Side-chain replacements in a minibinder against L-threonylcarbamoyladenylate synthase

The target is L-threonylcarbamoyladenylate synthase from Methanonatronarchaeia.

Target sequence: MFKKAVNALKNKEVIVYPTETVYGLGADAKSSQAIKKVFEVKKRPLNKPISIAVSSMDMIEEVAKLNYFKREIIKKILPGPVTLLLDSKNNLPDNLTAGSNKIGIRMPDNELALKIIKRFGGPITSTSANISGTNPPNTPREVNLDVDVVVDNGRTILQLPSTIIDLEEGKIKRRGPLTKSSFIKIFWN

Starting binder sequence: NEKKEFMKDAMVLANFLGEDEAEKFMIKVLKKHGSPDLFKELAKKLKDIMKRRKKNDDDDEDY

Structure prediction before any mutation:
Amino acid sequence: MFKKAVNALKNKEVIVYPTETVYGLGADAKSSQAIKKVFEVKKRPLNKPISIAVSSMDMIEEVAKLNYFKREIIKKILPGPVTLLLDSKNNLPDNLTAGSNKIGIRMPDNELALKIIKRFGGPITSTSANISGTNPPNTPREVNLDVDVVVDNGRTILQLPSTIIDLEEGKIKRRGPLTKSSFIKIFWN
Amino acid sequence: NEKKEFMKDAMVLANFLGEDEAEKFMIKVLKKHGSPDLFKELAKKLKDIMKRRKKNDDDDEDY
Repeated sequence: MFKKAVNALKNKEVIVYPTETVYGLGADAKSSQAIKKVFEVKKRPLNKPISIAVSSMDMIEEVAKLNYFKREIIKKILPGPVTLLLDSKNNLPDNLTAGSNKIGIRMPDNELALKIIKRFGGPITSTSANISGTNPPNTPREVNLDVDVVVDNGRTILQLPSTIIDLEEGKIKRRGPLTKSSFIKIFWN
Repeated sequence: NEKKEFMKDAMVLANFLGEDEAEKFMIKVLKKHGSPDLFKELAKKLKDIMKRRKKNDDDDEDY
């Protein structure tokens, strides 16, 4: 299944992949064609941006405006159940960002997801693997999408979508598994 | 510029960690990556801003 997932990504196809939060819907984040399939499969409004999943700081550097202070902050937070909104370098397809100057970055704390992204060699889409407006899946069985490649890693640990943090404005945009009190604990451990 | 971005990132981090922990971390980063001249210029400014933020937060949140 791992090799099938990587090959599907290379062929501009969509996969379902595990994370510690919920199952994600992945496609080549540098391909407008692959991204279009993500919107179609989940029936997502075209005006809603899609985040990306990465396996390294280098992948973040390629797409987001960073300085060395921000890099050190990010190293404390990622990988983890957090999507970070950062100022975009504006070098990803317009249909991904939906005209926003920000890019959402996830580095999932899941070994299989990180291996898939690393072997693919680029960012993939990060959005829950459900029809828009329905519950995100915590198991492969709960995935109700027209996707041939589903990477089964059992039930997710956290079973909540990621916390979304705007690291440019200093605000929580979506509550999730990472709370303010747990942020302090994770940051210094 | 680098000075403005440093202070912005420090204030953002303080929103999540609080002023004391954000100051400590950002001083560590400044020592790791900044020059001695940049450290001298920004360390005092950072301490002053975090002290002011902490005083205002304590007054408001207590009541």

Every structure and every effect on binding described here is predicted by computation, not measured.

Step 1 makes the replacements E5Q and N15S in the first helix of the starting binder, our initial working design. Glu5 hydrogen-bonds to target Asn67, and Asn15 to the backbone of target Gly170. Predicted affinity decreases sharply. The variant cannot be placed reliably on the target; disturbing either hydrogen bond may be the cause.

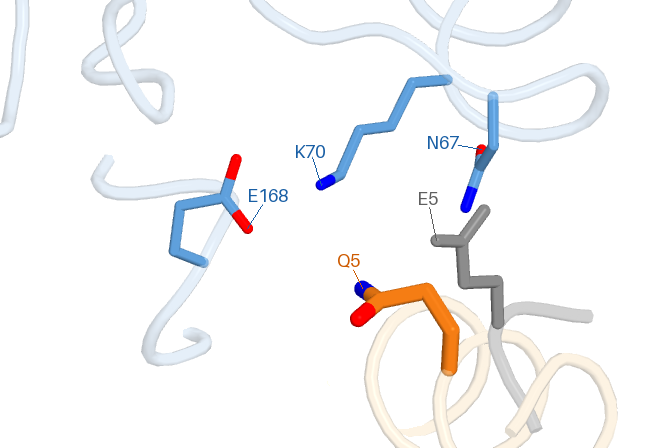
E5Q beside target Asn67, Lys70 and Glu168, with the old side chain gray, the new one orange and target residues blue. Only one of the repeated predictions is pictured each time, with dashes for its possible hydrogen bonds; the text goes by what most predictions agree on, which may be fewer bonds.

Step 2 tries D9N and L13K in the same helix. Asp9 touches the target's Asn67 and Phe69 and forms a salt bridge with its Lys70, while Leu13 rests against target Ile73 and Phe187. The pair is predicted to impair binding severely, and no dependable complex emerges. Burying a lysine charge among nonpolar side chains is probably costly.

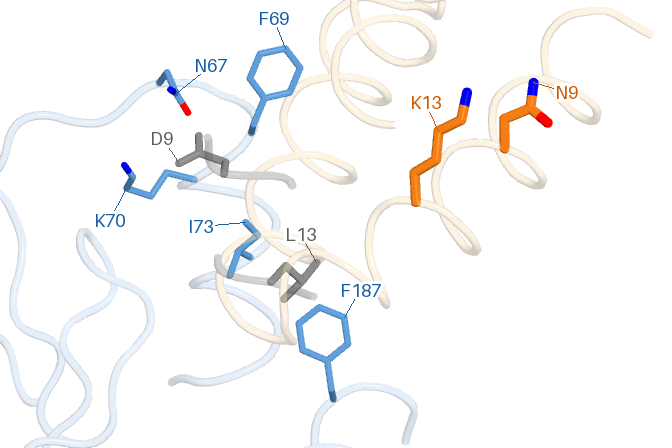
D9N and L13K laid onto the earlier pose, with target Phe69, Lys70, Ile73 and Phe187.

Step 3 combines E2W and E5L near the binder's N-terminus, where the glutamates hydrogen-bond to target Tyr68 and Asn67, respectively. The modelled interface deteriorates greatly. The binder's position becomes uncertain, so contacts cannot show which replacement is responsible.

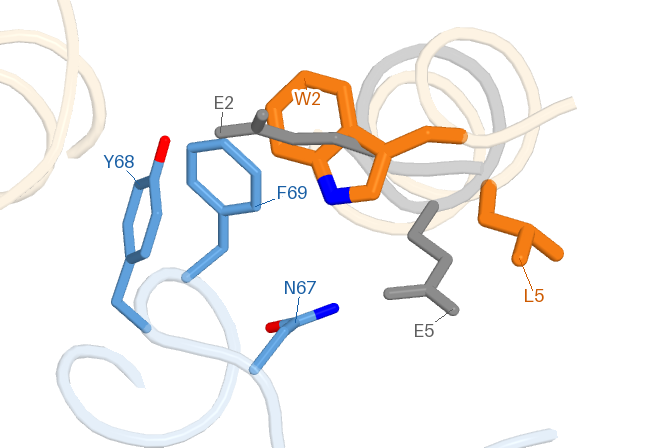
E2W and E5L laid onto the earlier pose, with target Asn67, Tyr68 and Phe69.

Step 4 introduces F16H and E21G. Phe16, in the first helix, lies among target Ile165, Gly170, Lys171, Ile172 and Phe183; Glu21, in the second, hydrogen-bonds to target Trp188. Predicted affinity decreases steeply, with no clear binding mode. Histidine may be too polar for this largely hydrophobic patch, and glycine tends to destabilize helices.

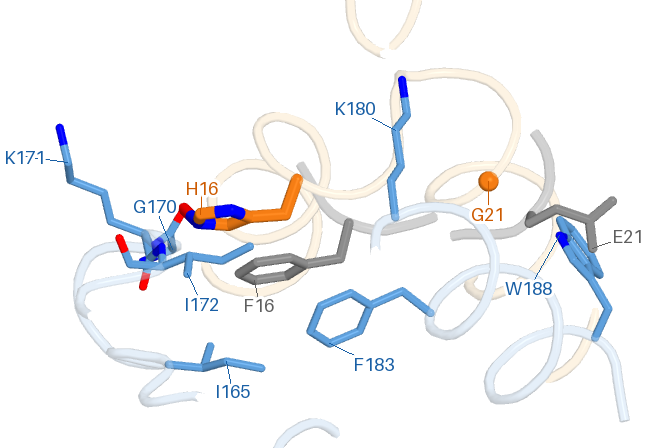
F16H and E21G with target Ile165, Ile172, Phe183 and Trp188.

Step 5 pairs E5L with F16N, changing the glutamate bonded to target Asn67 and the ring beside target Ile165 and Phe183. The modelled interface again deteriorates badly, leaving the placement unresolved. A small polar amide is probably a poor match for that nonpolar surface, although E5L may share the blame.

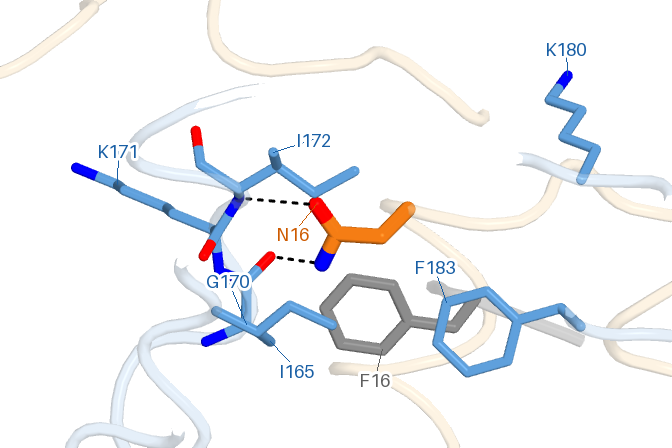
F16N with target Ile165, Ile172 and Phe183.

Step 6 makes E2L and D62G. Glu2 leans on target Tyr68 and hydrogen-bonds to it, whereas Asp62, in the binder's tail, has no lasting contact. Predicted affinity increases greatly, and both replacements enter the working design. Leu2 now lies against target Phe69, while Gly62 stays unengaged. Binder Met26 also reaches target Ile73, though binder His33 loses its hydrogen bond to target Glu72. Extra hydrophobic cover for Phe69 is a plausible reason, but the two replacements are not tested separately.

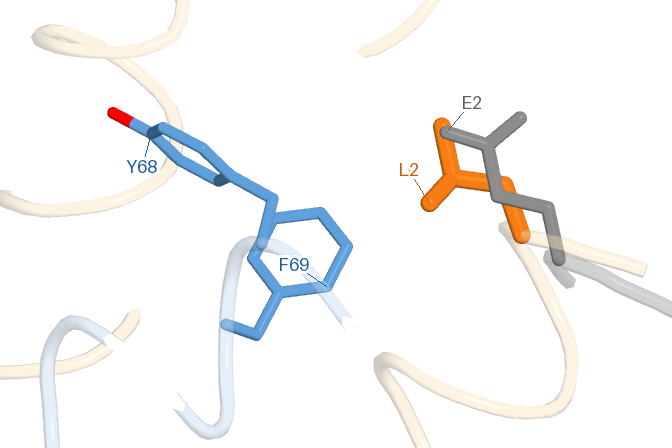
E2L with target Tyr68 and Phe69.

Step 7 tests N15A and E21D, at the residues that hydrogen-bond to the target's Gly170 backbone and Trp188. Together they are predicted to impair binding heavily, and the model finds no trustworthy arrangement. Alanine's side chain cannot hydrogen-bond, and aspartate may be too short to reach the tryptophan.

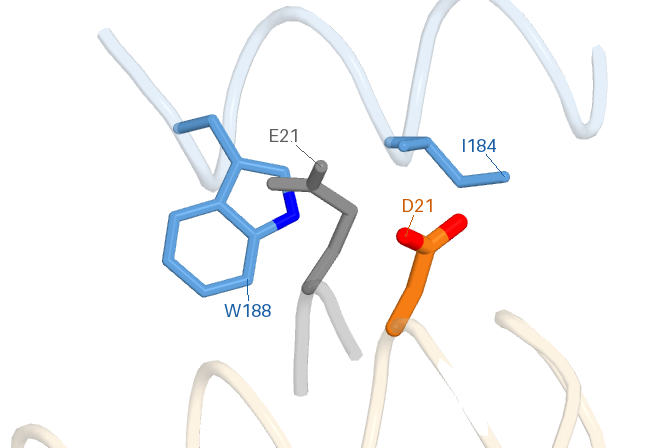
E21D with target Ile184 and Trp188.

Step 8 brings F16L and V29T. Phe16 occupies the patch around target Ile165 and Phe183, and Val29, in the second helix, touches target Tyr68, Phe69 and Glu72. The modelled interface improves, and the working design takes both. Leu16 keeps the ring's partners except target Ile172, and Thr29 keeps those of valine. Binder Asn15 moves its hydrogen bond to the backbone of target Glu169. Position 16 thus seems to need hydrophobic character more than an aromatic ring, though either replacement could supply the gain.

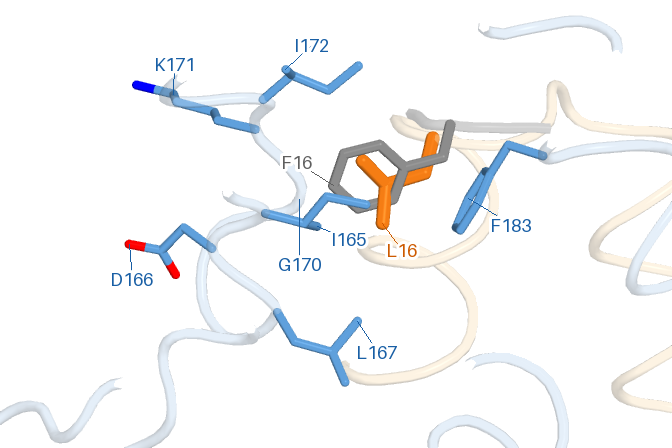
F16L with target Ile165, Gly170, Lys171, Ile172 and Phe183.

Step 9 applies L2Y and L13F. Leu2 covers target Phe69, and Leu13 meets target Ile73 and Phe187. A large decrease in predicted affinity follows. The binder shifts, Tyr2 finds no stable partner, and Phe13 trades Ile73 for Phe69. The salt bridge from binder Lys8 to target Glu168 also disappears. The larger rings may not fit the original arrangement.

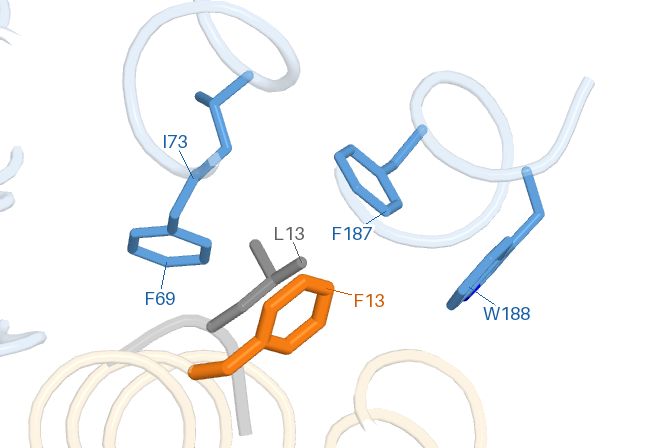
L13F with target Phe69, Ile73, Phe187 and Trp188.

Step 10 places L30E and H33E in the second helix, where Leu30 touches target Phe69 and His33 touches target Tyr68. The modelled interface deteriorates markedly. Neither glutamate holds a contact, the binder moves, and its Leu2 and Phe6 leave Phe69. Charged side chains appear ill suited to covering these aromatic rings.

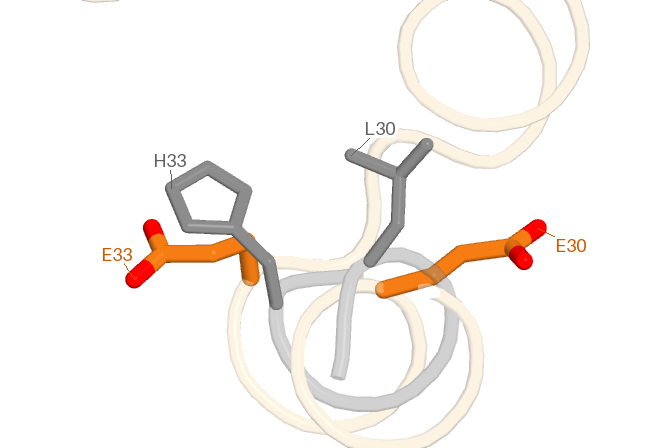
L30E and H33E, with the old binder laid onto the new pose and no target residue near enough to draw.

Step 11 makes V12N and F25Q. Val12, in the first helix, sits against the target loop at Leu167 and Gly170; Phe25, in the second, spans target Glu72, Ile73, Lys76 and Phe187. Predicted affinity decreases drastically, and the complex has no convincing geometry. Exchanging nonpolar side chains for amides probably removes packing from both helices.

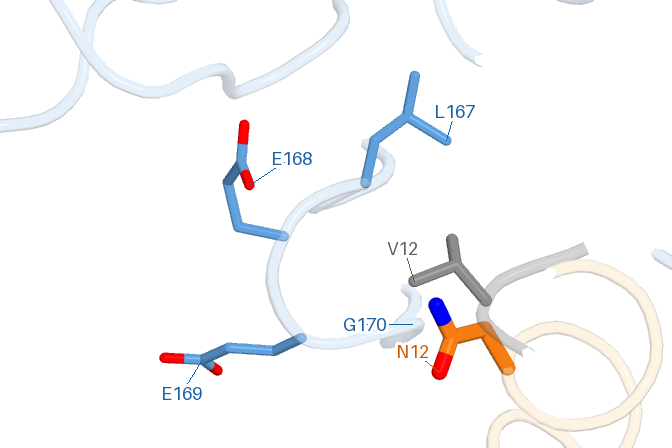
V12N with target Leu167, Glu168, Glu169 and Gly170.

Step 12 joins L13E to L17M. Both leucines touch target Phe187, with Leu13 also meeting its Ile73 and Leu17 its Phe183 and Ile184. The change is predicted to impair binding greatly, and the binder's placement is unreliable. As with lysine earlier, a buried charge at position 13 is the likelier problem.

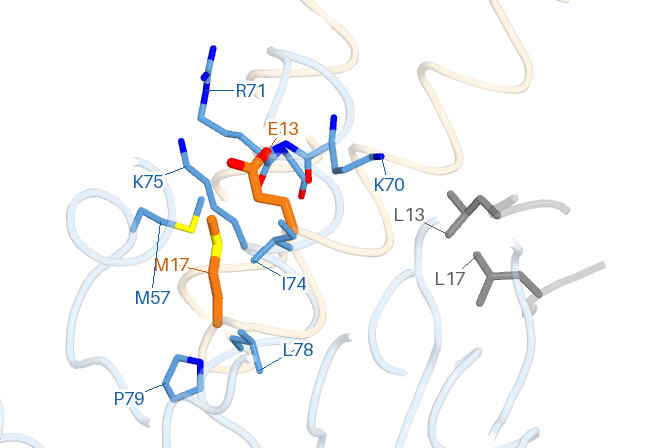
L13E and L17M laid onto the earlier pose, with target residues including Lys70, Glu72, Ile74 and Lys75.

Step 13 tries L17I and Y63F. Leu17 lies against target Phe183, Ile184 and Phe187, while the terminal Tyr63 has no regular partner. Predicted affinity increases, and both replacements join the working design. Ile17 meets the same residues and Phe63 remains free, so the contacts do not explain the gain.

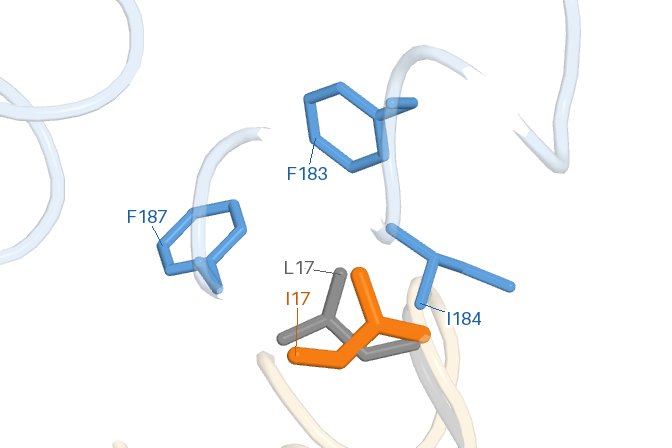
L17I with target Phe183, Ile184 and Phe187.

Step 14 introduces F6Y and V12A in the first helix. Phe6 touches target Phe69, and Val12 now contacts target Leu167 and Glu169. The modelled interface deteriorates. Tyr6 keeps Phe69 and adds target Asn67, but Ala12 only grazes the loop, and binder Leu2 loses Phe69. Alanine may be too small here, although the added hydroxyl of Tyr6 could also matter.

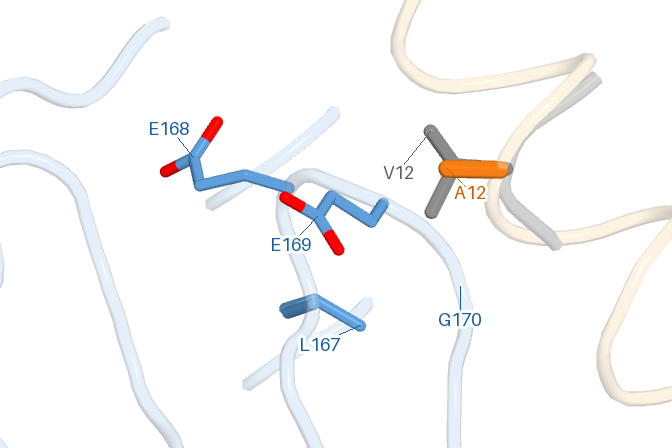
V12A with target Leu167, Glu168, Glu169 and Gly170.

Step 15 combines L2F and D9N. Leu2 touches target Phe69; Asp9 lies against target Phe69 and Lys70 and hydrogen-bonds to the target's Asn67 and Lys70 backbone. Predicted affinity is essentially unchanged, and the working design stays as it is. Phe2 still covers Phe69, while Asn9 hydrogen-bonds to Lys70 and touches target Phe69 and Ile73. Both seem adequate substitutes, which points to L13K as the main trouble in step 2.

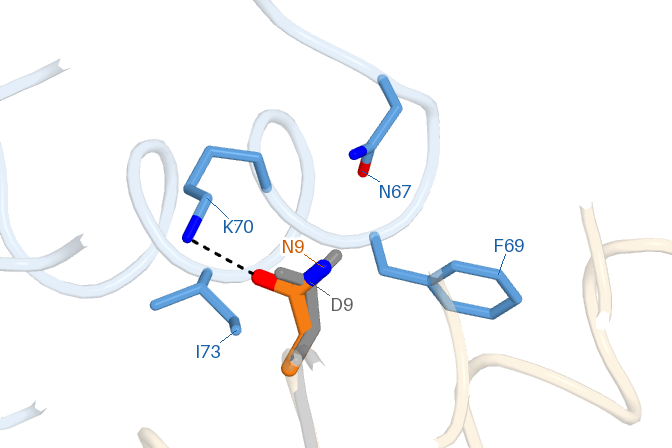
D9N with target Asn67, Phe69, Lys70 and Ile73.

Step 16 makes F25M and K28R in the second helix. Phe25 bridges target Glu72, Ile73, Lys76 and Phe187, and Lys28 hydrogen-bonds to the backbone of target Asn189. These replacements are predicted to impair binding strongly. Met25 retains only Phe187, and Arg28 makes no persistent contact. A flexible methionine probably cannot cover the surface that the broad ring does, and the lost hydrogen bond may add to the cost.

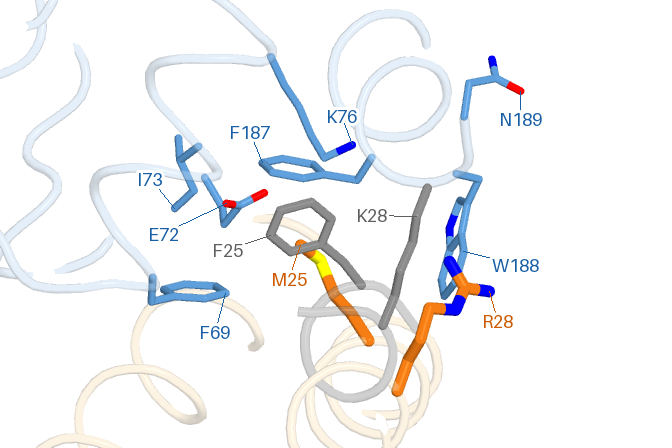
F25M and K28R with target Glu72, Ile73, Lys76, Phe187 and Asn189.

Step 17 tests L13F and L30I. Leu13 contacts target Ile73 and Phe187, and Leu30 contacts target Phe69. The modelled interface deteriorates sharply. Both new residues keep those partners, and Phe13 even adds target Phe183, but binder Leu2 and Asp9 lose Phe69. Taken with step 9, this suggests that extra bulk at position 13 disturbs packing elsewhere along the first helix, though L13F is never tried alone.

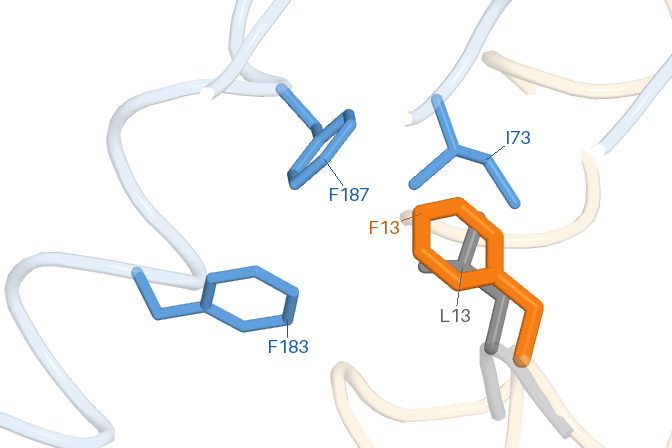
L13F with target Ile73, Phe183 and Phe187.

The best design overall is the working design from step 13, carrying E2L, F16L, L17I, V29T, D62G and Y63F. Its interface is modelled with confidence, and its predicted affinity is far above that of the starting binder.

Final sequence: NLKKEFMKDAMVLANLIGEDEAEKFMIKTLKKHGSPDLFKELAKKLKDIMKRRKKNDDDDEGF

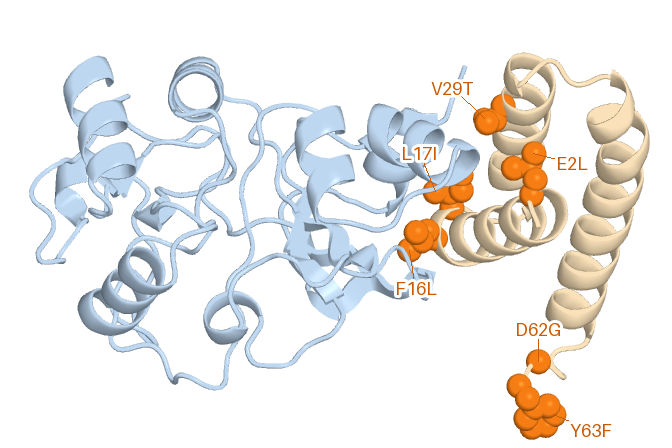
The whole final complex, with the target pale blue, the binder pale orange and side chains that differ from the start as orange spheres.

The predictions favor a binder whose two helices present a continuous, closely fitted nonpolar face. Binder Leu2, Phe6, Met26 and Leu30 surround target Phe69, with the small Thr29 alongside. Binder Leu13, Leu16 and Ile17 supply medium-sized aliphatic side chains for the surface formed by target Ile73, Ile165, Phe183, Ile184 and Phe187. A broad aromatic ring is preferred at binder position 25, and the nonpolar bulk of valine at position 12.

Around this core, the predictions favor keeping hydrogen-bonding groups: aspartate or asparagine at binder position 9 near target Lys70, binder Asn15 at the target loop, and binder Lys28 near target Asn189. Binder Lys32 adds a salt bridge to target Glu72. They disfavor charge or an aromatic ring at binder position 13, polar side chains at 12, 16 and 25, and acids at 30 and 33, and no variant that replaces binder Glu5 or Glu21 fares well. Because the replacements come in pairs, each preference at a single position remains an inference.